# Side-chain swaps in a nanobody against Kosakonia YmgB/AriR

The starting design is a 113-residue nanobody modelled against a mostly helical face of the biofilm development protein YmgB/AriR from Kosakonia.

Target sequence: MNNPTATLPQTLQSVFSVFEAEKEIIDEVTRELQAVKATVANKDIMLALIARVETETDVIRKDVLRNALELVVLRTLDV

Starting nanobody: QVQLQESGGGLVQAGGSLRLSCAASGNISIFRIMGWYRQAPGKEREFVAAIDIRGRAAYADSVKGRFTISRDNAKNTVYLQMNSLKPEDTAVYYCASLTGLYWGQGTQVTVSS

Computed backbone of the complex, before any changes:
Amino acid sequence: MNNPTATLPQTLQSVFSVFEAEKEIIDEVTRELQAVKATVANKDIMLALIARVETETDVIRKDVLRNALELVVLRTLDV
Amino acid sequence: QVQLQESGGGLVQAGGSLRLSCAASGNISIFRIMGWYRQAPGKEREFVAAIDIRGRAAYADSVKGRFTISRDNAKNTVYLQMNSLKPEDTAVYYCASLTGLYWGQGTQVTVSS
């Protein structure tokens, strides 16, 4: 079977080039988790983002957090 | 339940234009980042474009500058304006959530030379 990753990596590159704030939040959460965990899985990042969404009151920031969560889900499919 | 219905496909000459529509039924908040994918016979699914709820759009390099994705949140509808069509754009086009959890049934686009 031909390698399907060319489509998914291109999707991630295209999306992250536009959604920079979302990428930065994902990277920030990842770094925070890496400081306290030996291994950080995408599930850990999703849970941390969900917790931030639950406490965020600003509509725009909340929207960015929800977008970031969808991007982590997309990246999980690219494993 | 969420349903996605594509329309607007058809046969068009190379260099021509088509506008695809995707009507969604259900709560708009589930459709934060929506997109278009396409699949030609014997090929794997290909990302075309995505748009978030605020209207920021991302495109595959192969369509950038020719295709425009847009959305009307009041109508729960996503659009794909396809200009300068080429025979290699021939495919079934699917409206979908970004992750592919929800898919429409697809609409055929055929570009003749």
């Amino acid at each position: 079977m031909n390698n399907p990753t060319a489509t998914l990596p291109q999707t991630l590159q295209s999306v992250f080039s536009v959604f920079e704030a979302e990428k930065e939040i994902i990277d920030e959460v990842t770094r925070e988790l890496q400081a306290v965990k030996a291994t950080v899985a995408n599930k850990d990042i999703m849970l941390a983002l969900i917790a931030r969404v639950e406490t965020e009151t600003d509509v725009i920031r909340k929207d960015v957090l929800r977008n970031a969560l969808e991007l982590v889900v997309l990246r999980t499919l690219d494993v | 339940q969420v349903q996605l219905q594509e329309s607007g496909g058809g046969l068009v000459q190379a260099g021509g234009s088509l506008r695809l529509s995707c009507a969604a039924s259900g709560n708009i908040s589930i459709f934060r980042i929506m997109g278009w994918y396409r699949q030609a016979p014997g090929k794997e699914r290909e990302f075309v474009a995505a748009i978030d709820i605020r209207g920021r759009a991302a495109y595959a390099d192969s369509v950038k500058g020719r295709f425009t994705i847009s959305r009307d949140n009041a109508k729960n509808t996503v659009y794909l304006q396809m200009n300068s069509l080429k025979p290699e754009d021939t495919a079934v086009y699917y409206c979908a959530s970004l992750t592919g959890l929800y898919w429409g049934q697809g609409t055929q686009v055929t570009v003749s030379s």

Every structure and binding effect here is computed, not measured. Numbering runs sequentially along each chain, with no antibody scheme.

In CDR1, Arg32 meets the target's Asp63, Arg66 and Asn67, while Ile33 rests against target Phe19 and Glu70. In CDR2, Asp52 hydrogen-bonds to target Asn67, Arg54 and Arg56 form salt bridges with target Asp63 and Glu22 respectively, and Ala58 sits on target Val18. CDR3's Leu98 and Thr99 together cover target Val73, Leu74 and Leu77, and framework Phe47 lies against target Thr11 and Ser14.

Each mutant is built from and compared with the template, meaning the best design so far.

## Isoleucine 53 to serine

Following this CDR2 swap, the nanobody is predicted to bind about as tightly as the template. Ile53 only grazes target Asp63, whereas serine hydrogen-bonds to it. Elsewhere, binder Arg45 loses its backbone hydrogen bond to target Thr7, which may offset the gain. The template stays.

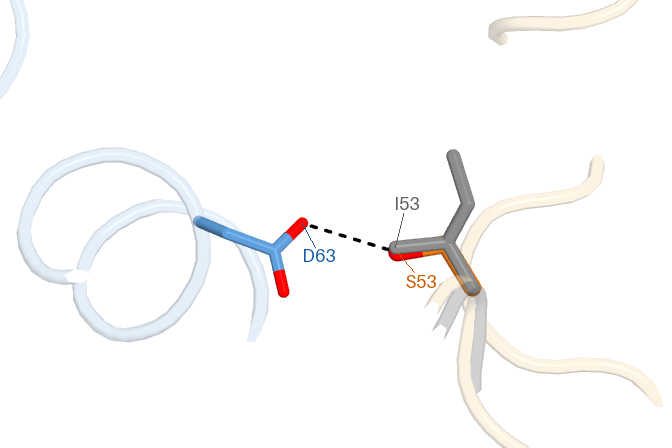
Isoleucine 53 to serine beside target Asp63, with the old side chain gray, the new one orange and target residues blue. These views use one predicted model apiece and draw its polar contacts as dashes; the text follows the consensus of the predictions, so the two can differ.

## Isoleucine 33 to glutamine

For this swap, predicted binding goes down. Ile33 lies against target Phe19 and Glu70, and the mutant cannot be placed reliably. A polar amide is plausibly a poorer neighbour for the aromatic ring, so isoleucine stays.

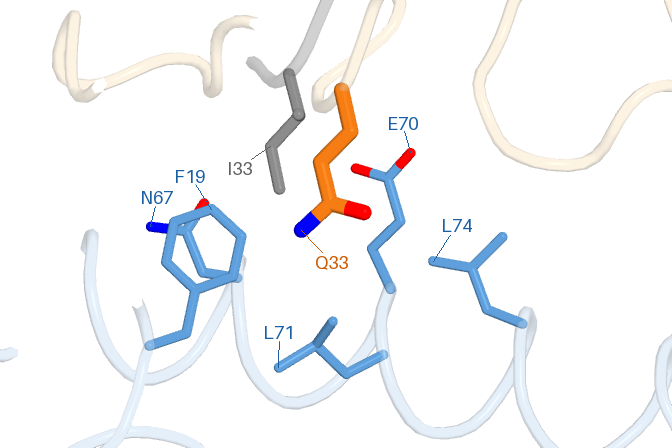
Isoleucine 33 to glutamine, with target Phe19, Asn67, Glu70, Leu71 and Leu74.

## Isoleucine 53 to leucine

The bottom line on leucine here is improved predicted binding. The faint touch on target Asp63 goes, and Leu53 finds no lasting partner. Binder Trp103 now meets target Pro4, but the local contacts don't explain the gain. This mutant becomes the template.

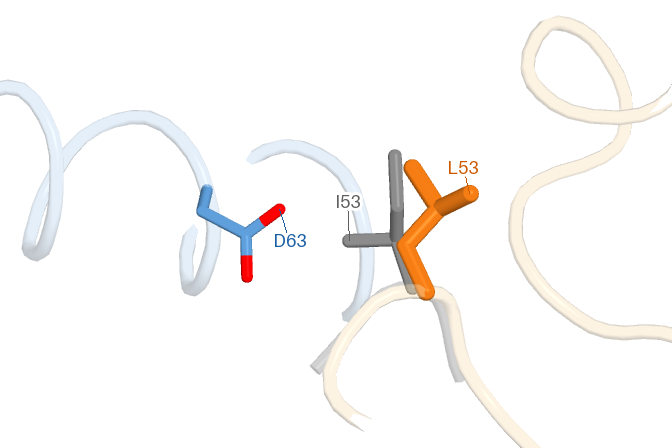
Isoleucine 53 to leucine near target Asp63.

## Threonine 99 to serine

By the model's reckoning, the Ser99 mutant binds about as well as the template. Threonine sits against target Val73 and Leu74, while serine, a methyl group smaller, just brushes target Leu74 and Leu77. That packing seems to be dispensable, but with nothing gained, Thr99 remains.

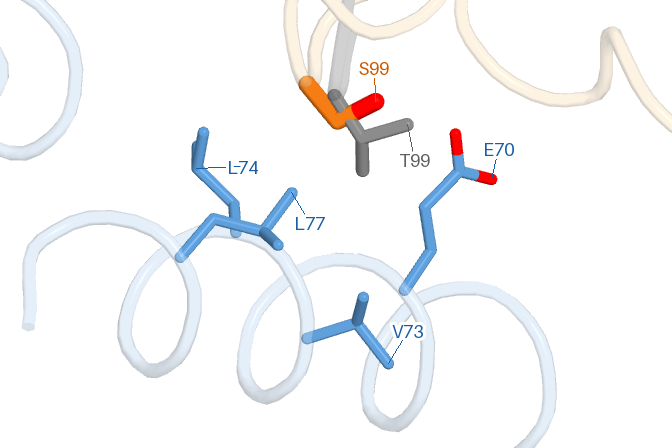
Threonine 99 to serine, with target Glu70, Val73, Leu74 and Leu77.

## Tyrosine 59 to leucine and glycine 100 to threonine

The computed verdict on this pair is a severely impaired binder, and it is dropped. In the template, Tyr59 hydrogen-bonds through its backbone to target Ser14, and Gly100 skims target Pro4. The mutant has no dependable pose. Leucine could make the same backbone bond, so lost support from the ring or lost glycine flexibility may be involved, though neither swap is isolated.

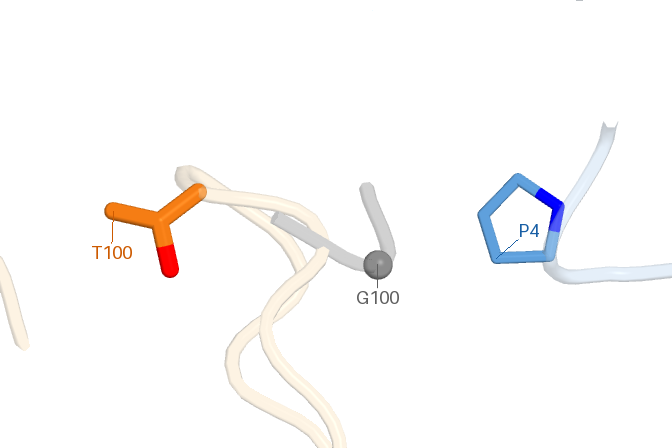
Glycine 100 to threonine near target Pro4, with the mutant laid onto the template's pose.

## Alanine 58 to tyrosine and tyrosine 59 to arginine

Following these two swaps, the nanobody is expected to bind far less tightly. Ala58 had rested on target Val18, next to Tyr59's backbone bond to target Ser14, and no convincing arrangement replaces them. A ring may not fit where a methyl sat, but Arg59 could also be responsible. Neither is kept.

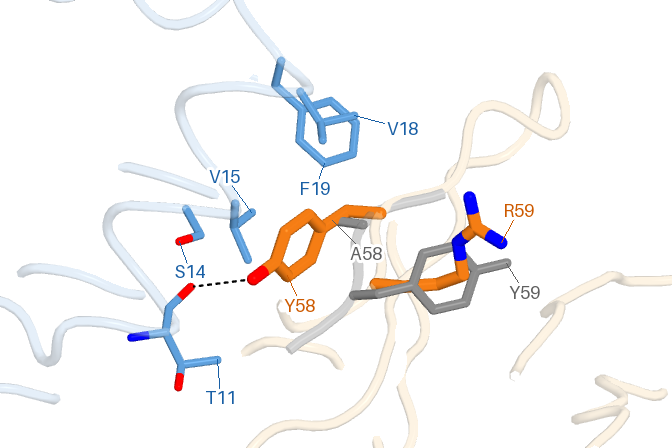
Alanine 58 to tyrosine and tyrosine 59 to arginine, with target Thr11, Ser14, Val15, Val18 and Phe19.

## Arginine 32 to histidine and arginine 56 to histidine

With both histidines in, predicted binding stays about level. His32 gives up arginine's bonds to target Asp63 and Asn67, still leans on target Arg66, and adds a backbone hydrogen bond to target Glu70. His56 keeps target Phe19 but loses the salt bridge to target Glu22.

Histidine is mostly neutral, so relief of the repulsion between binder Arg32 and target Arg66 may balance those losses. The template is unchanged.

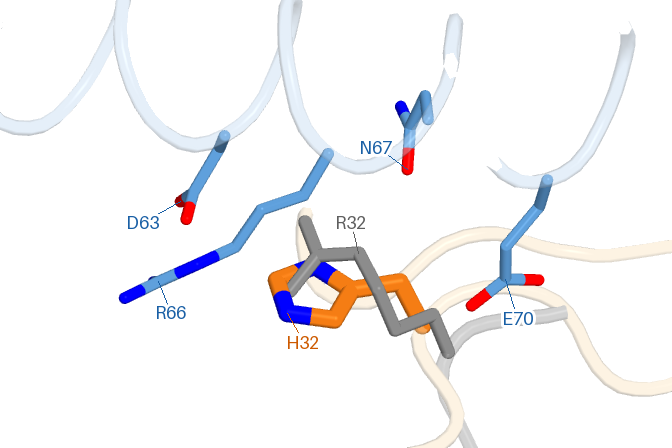
Arginine 32 to histidine, with target Asp63, Arg66, Asn67 and Glu70.

## Isoleucine 30 to serine

The upshot of this CDR1 swap is essentially unchanged predicted binding. Neither residue holds a consistent contact with the target, which fits the indifference to size and polarity. The template stays as it is.

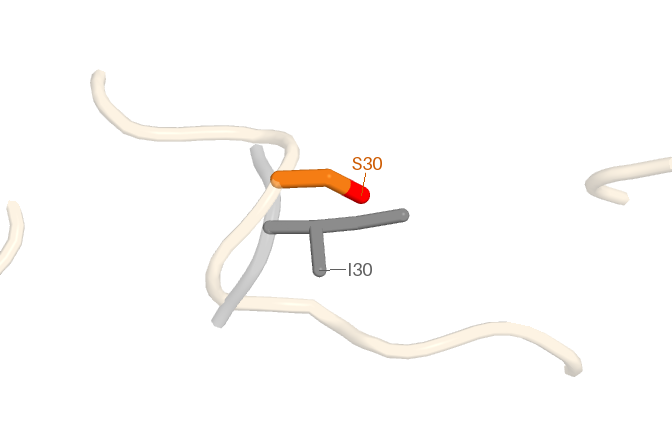
Isoleucine 30 to serine, with no target residue close enough to draw.

## Threonine 99 to alanine

As modelled, the Ala99 mutant is a weaker binder than the template and is set aside. Threonine's contacts with target Val73 and Leu74 give way to an uncertain pose. Since serine is tolerated and alanine is not, the hydroxyl may be what matters.

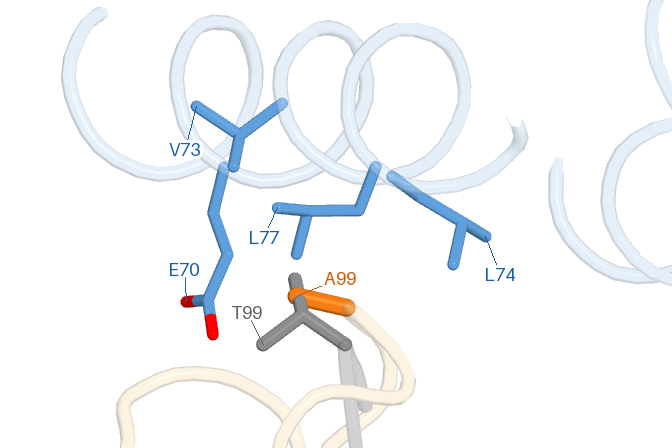
Threonine 99 to alanine, with target Glu70, Val73, Leu74 and Leu77.

## Threonine 99 to phenylalanine

The predicted verdict on phenylalanine is an impaired binder. Threonine's partners, target Val73 and Leu74, are hydrophobic, yet the mutant finds no reliable placement. The ring may be too bulky, and it also lacks the hydroxyl. Thr99 stays.

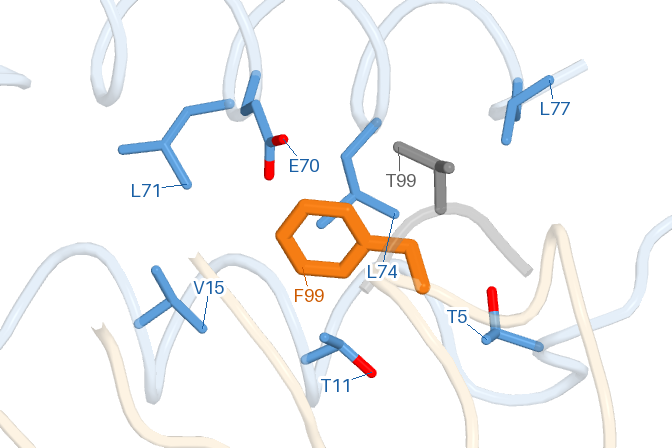
Threonine 99 to phenylalanine laid onto the template's pose, with target residues including Val15, Glu70, Leu71, Leu74 and Leu77.

## Arginine 32 to asparagine

Following this swap, the nanobody is predicted to bind more tightly. Arginine forms a salt bridge with target Asp63 but brings its positive charge close to target Arg66. Neutral asparagine hydrogen-bonds to target Arg66 and Asn67, and its backbone bonds to target Glu70.

Removing the repulsion seems to outweigh the losses, which include binder Arg54's own bridge to target Asp63 and binder Ile33's contact with target Phe19. Asn32 joins Leu53 in the template.

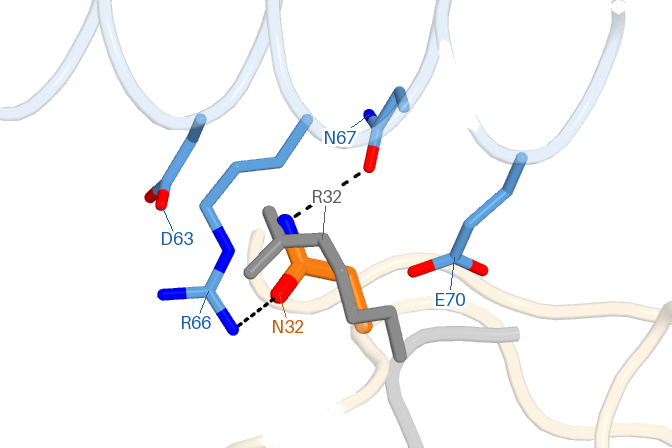
Arginine 32 to asparagine, with target Asp63, Arg66, Asn67 and Glu70.

## Isoleucine 30 to serine and phenylalanine 31 to valine

The bottom line on this pair is better predicted binding, and both enter the template. Ser30 now grazes target Glu70, and Val31 touches it only lightly, as phenylalanine did. The clearer changes are in CDR3, where Leu98 gains target Val15 and Thr99 trades target Leu74 for Glu70.

The benefit may therefore be indirect. Ser30 alone made no real difference earlier, which hints at Val31 or the combination, but valine is never tested alone.

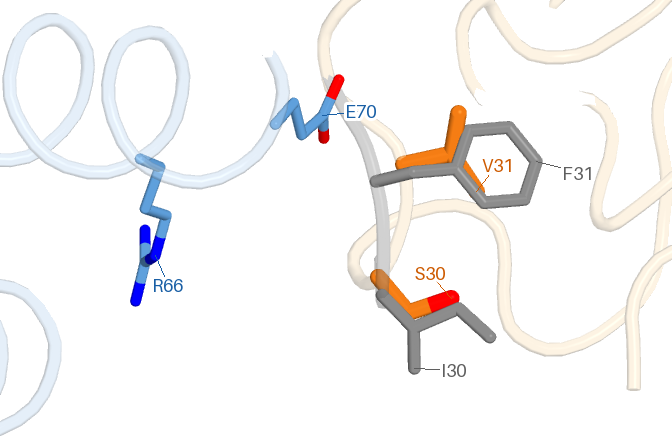
Isoleucine 30 to serine and phenylalanine 31 to valine, with target Arg66 and Glu70.

## Asparagine 32 to arginine and threonine 99 to alanine

With these two swaps, predicted binding falls sharply. In the current template, Asn32 hydrogen-bonds to target Asn67, Glu70 and the backbone of Asp63. Arginine keeps those bonds and adds a salt bridge to target Asp63, but again sits by target Arg66.

Ala99 touches target Leu74 in place of Glu70 and Val73, while binder Ala58 loses target Val15 and binder Tyr59 loses its bond to target Ser14. Both incoming residues were disfavored in single comparisons, so both may contribute. Neither is kept.

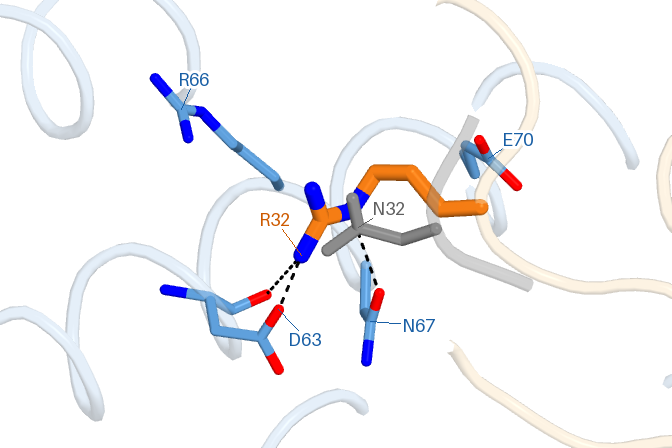
Asparagine 32 to arginine, with target Asp63, Arg66, Asn67 and Glu70.

## Asparagine 32 to lysine

By the model's reckoning, the Lys32 mutant is a much weaker binder. Asparagine's hydrogen bonds to target Asp63, Asn67 and Glu70 give way to a pose too uncertain to read. The result fits the idea that a long, positive side chain is unwelcome beside target Arg66. Asn32 stays.

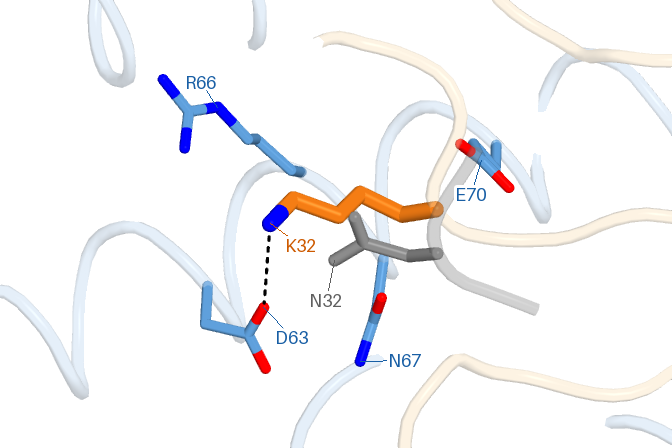
Asparagine 32 to lysine, with target Asp63, Arg66, Asn67 and Glu70.

## Threonine 99 to serine on the current template

The computed verdict on serine in this setting is a roughly equivalent binder. It keeps threonine's contact with target Val73 but not Glu70. Elsewhere, binder Ile33 picks up target Leu71 and binder Glu44 picks up target Thr5. The methyl again looks optional, and the template holds.

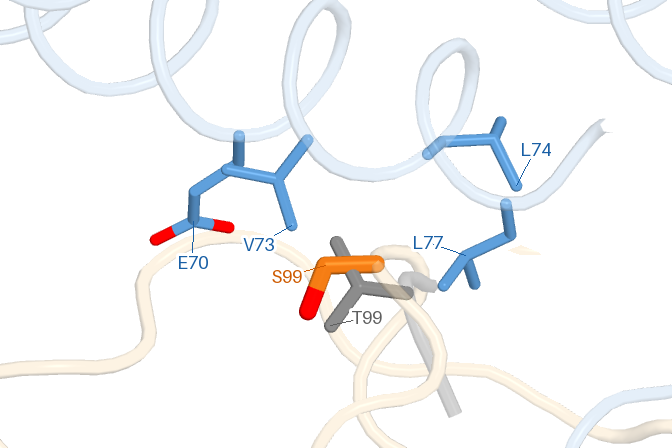
Threonine 99 to serine, with target Glu70, Val73, Leu74 and Leu77.

## Leucine 98 to tyrosine

Following this CDR3 swap, the nanobody is expected to bind far less tightly. Leu98 contacts both Val15 and Leu74 of the target, spanning two helical segments, and the mutant has no trustworthy pose. A larger, rigid ring with a polar tip probably fits that hydrophobic spot badly. Leucine stays.

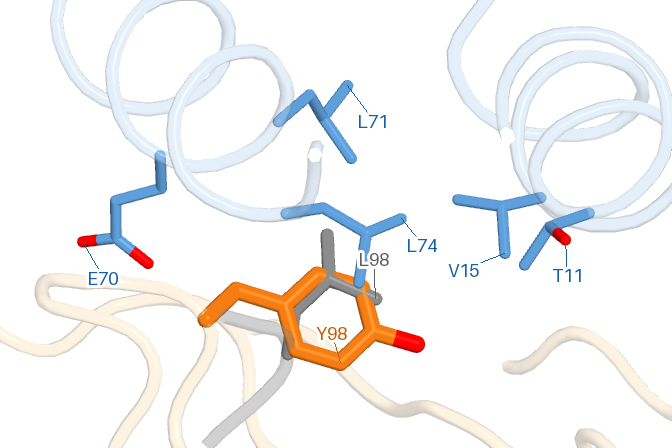
Leucine 98 to tyrosine, with target Thr11, Val15, Glu70, Leu71 and Leu74.

## Asparagine 32 to arginine and leucine 53 to isoleucine

Restoring these two starting residues comes down to much poorer predicted binding. Arg32 exchanges the hydrogen bond to target Asp63's backbone for a salt bridge and returns its charge to the vicinity of target Arg66. Ile53, like leucine here, hardly reaches target Asp63.

Despite some added packing, binder Asp52 now lies near the like-charged target Asp63, and binder Thr99 loses target Glu70. Repulsion is a plausible cause, but the two swaps' shares can't be separated. The template stands.

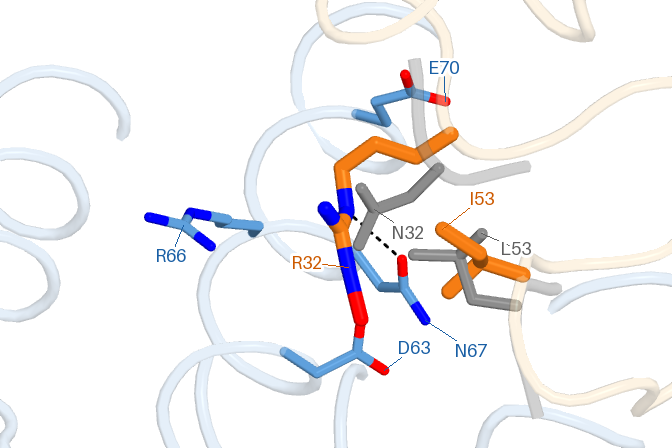
Asparagine 32 to arginine and leucine 53 to isoleucine, with target Asp63, Arg66, Asn67 and Glu70.

## Threonine 99 to valine

For valine at this position, predicted binding moves down. It keeps threonine's contacts with target Glu70 and Val73 and adds Leu74, so packing doesn't explain the drop. Valine has nearly threonine's shape, with a methyl replacing the hydroxyl. Together with serine, alanine and phenylalanine, this suggests the hydroxyl matters, although no hydrogen bond from it to the target appears. Thr99 is retained.

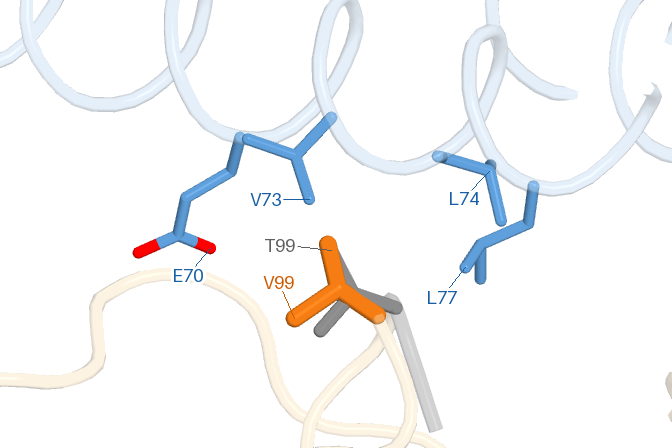
Threonine 99 to valine, with target Glu70, Val73, Leu74 and Leu77.

## Alanine 58 to arginine

The model rates the Arg58 mutant a weaker binder than the template. Alanine nestles against target Val15 and Val18. Arginine reaches target Val18 and Phe19, hydrogen-bonds to that valine's backbone and forms a salt bridge with target Glu22.

However, the nanobody shifts. It gains some contacts elsewhere, but its Phe47 leaves target Thr11 and Ser14, and its Asp52 leaves target Phe19. Making room for arginine apparently costs more than the new bonds return, so Ala58 stays.

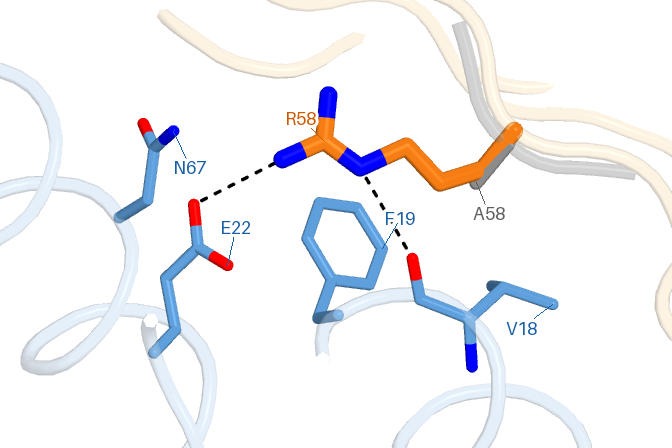
Alanine 58 to arginine, with the template laid onto the new pose beside target Val18, Phe19, Glu22 and Asn67.

## The final design

The best design carries isoleucine 30 to serine, phenylalanine 31 to valine, arginine 32 to asparagine and isoleucine 53 to leucine. It is predicted to bind far better than the start, with moderate confidence in the modelled interface.

Final sequence: QVQLQESGGGLVQAGGSLRLSCAASGNISSVNIMGWYRQAPGKEREFVAAIDLRGRAAYADSVKGRFTISRDNAKNTVYLQMNSLKPEDTAVYYCASLTGLYWGQGTQVTVSS

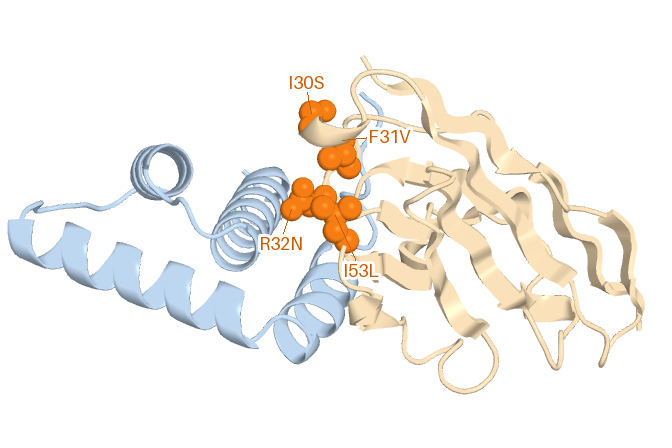
The whole final complex, with the target pale blue, the binder pale orange and the side chains that differ from the start as orange spheres.

## What this target wants from a binder

At the target's Asp63, Arg66, Asn67 and Glu70 patch, the predictions favor a compact, neutral hydrogen-bonding residue at binder position 32, with asparagine the best tried. Next to it, they prefer hydrophobic Ile33 to glutamine.

Against target Val15, Val18, Val73 and Leu74, they favor modest side chains on the binder: small Ala58, aliphatic Leu98, and hydroxyl-bearing threonine or serine at 99. Binder Leu53 and the Ser30/Val31 pair are also preferred, despite little direct contact.

The binder's Phe47, Asp52, Arg56 and Tyr59 backbone carry much of the remaining interface, though none is tested alone.

The predictions argue against positive charge at binder position 32, bulk at 58, aromatic rings at 98 or 99, and removing the hydroxyl at 99. They also give no reason to chase a salt bridge that puts like charges together or moves the nanobody off its existing contacts.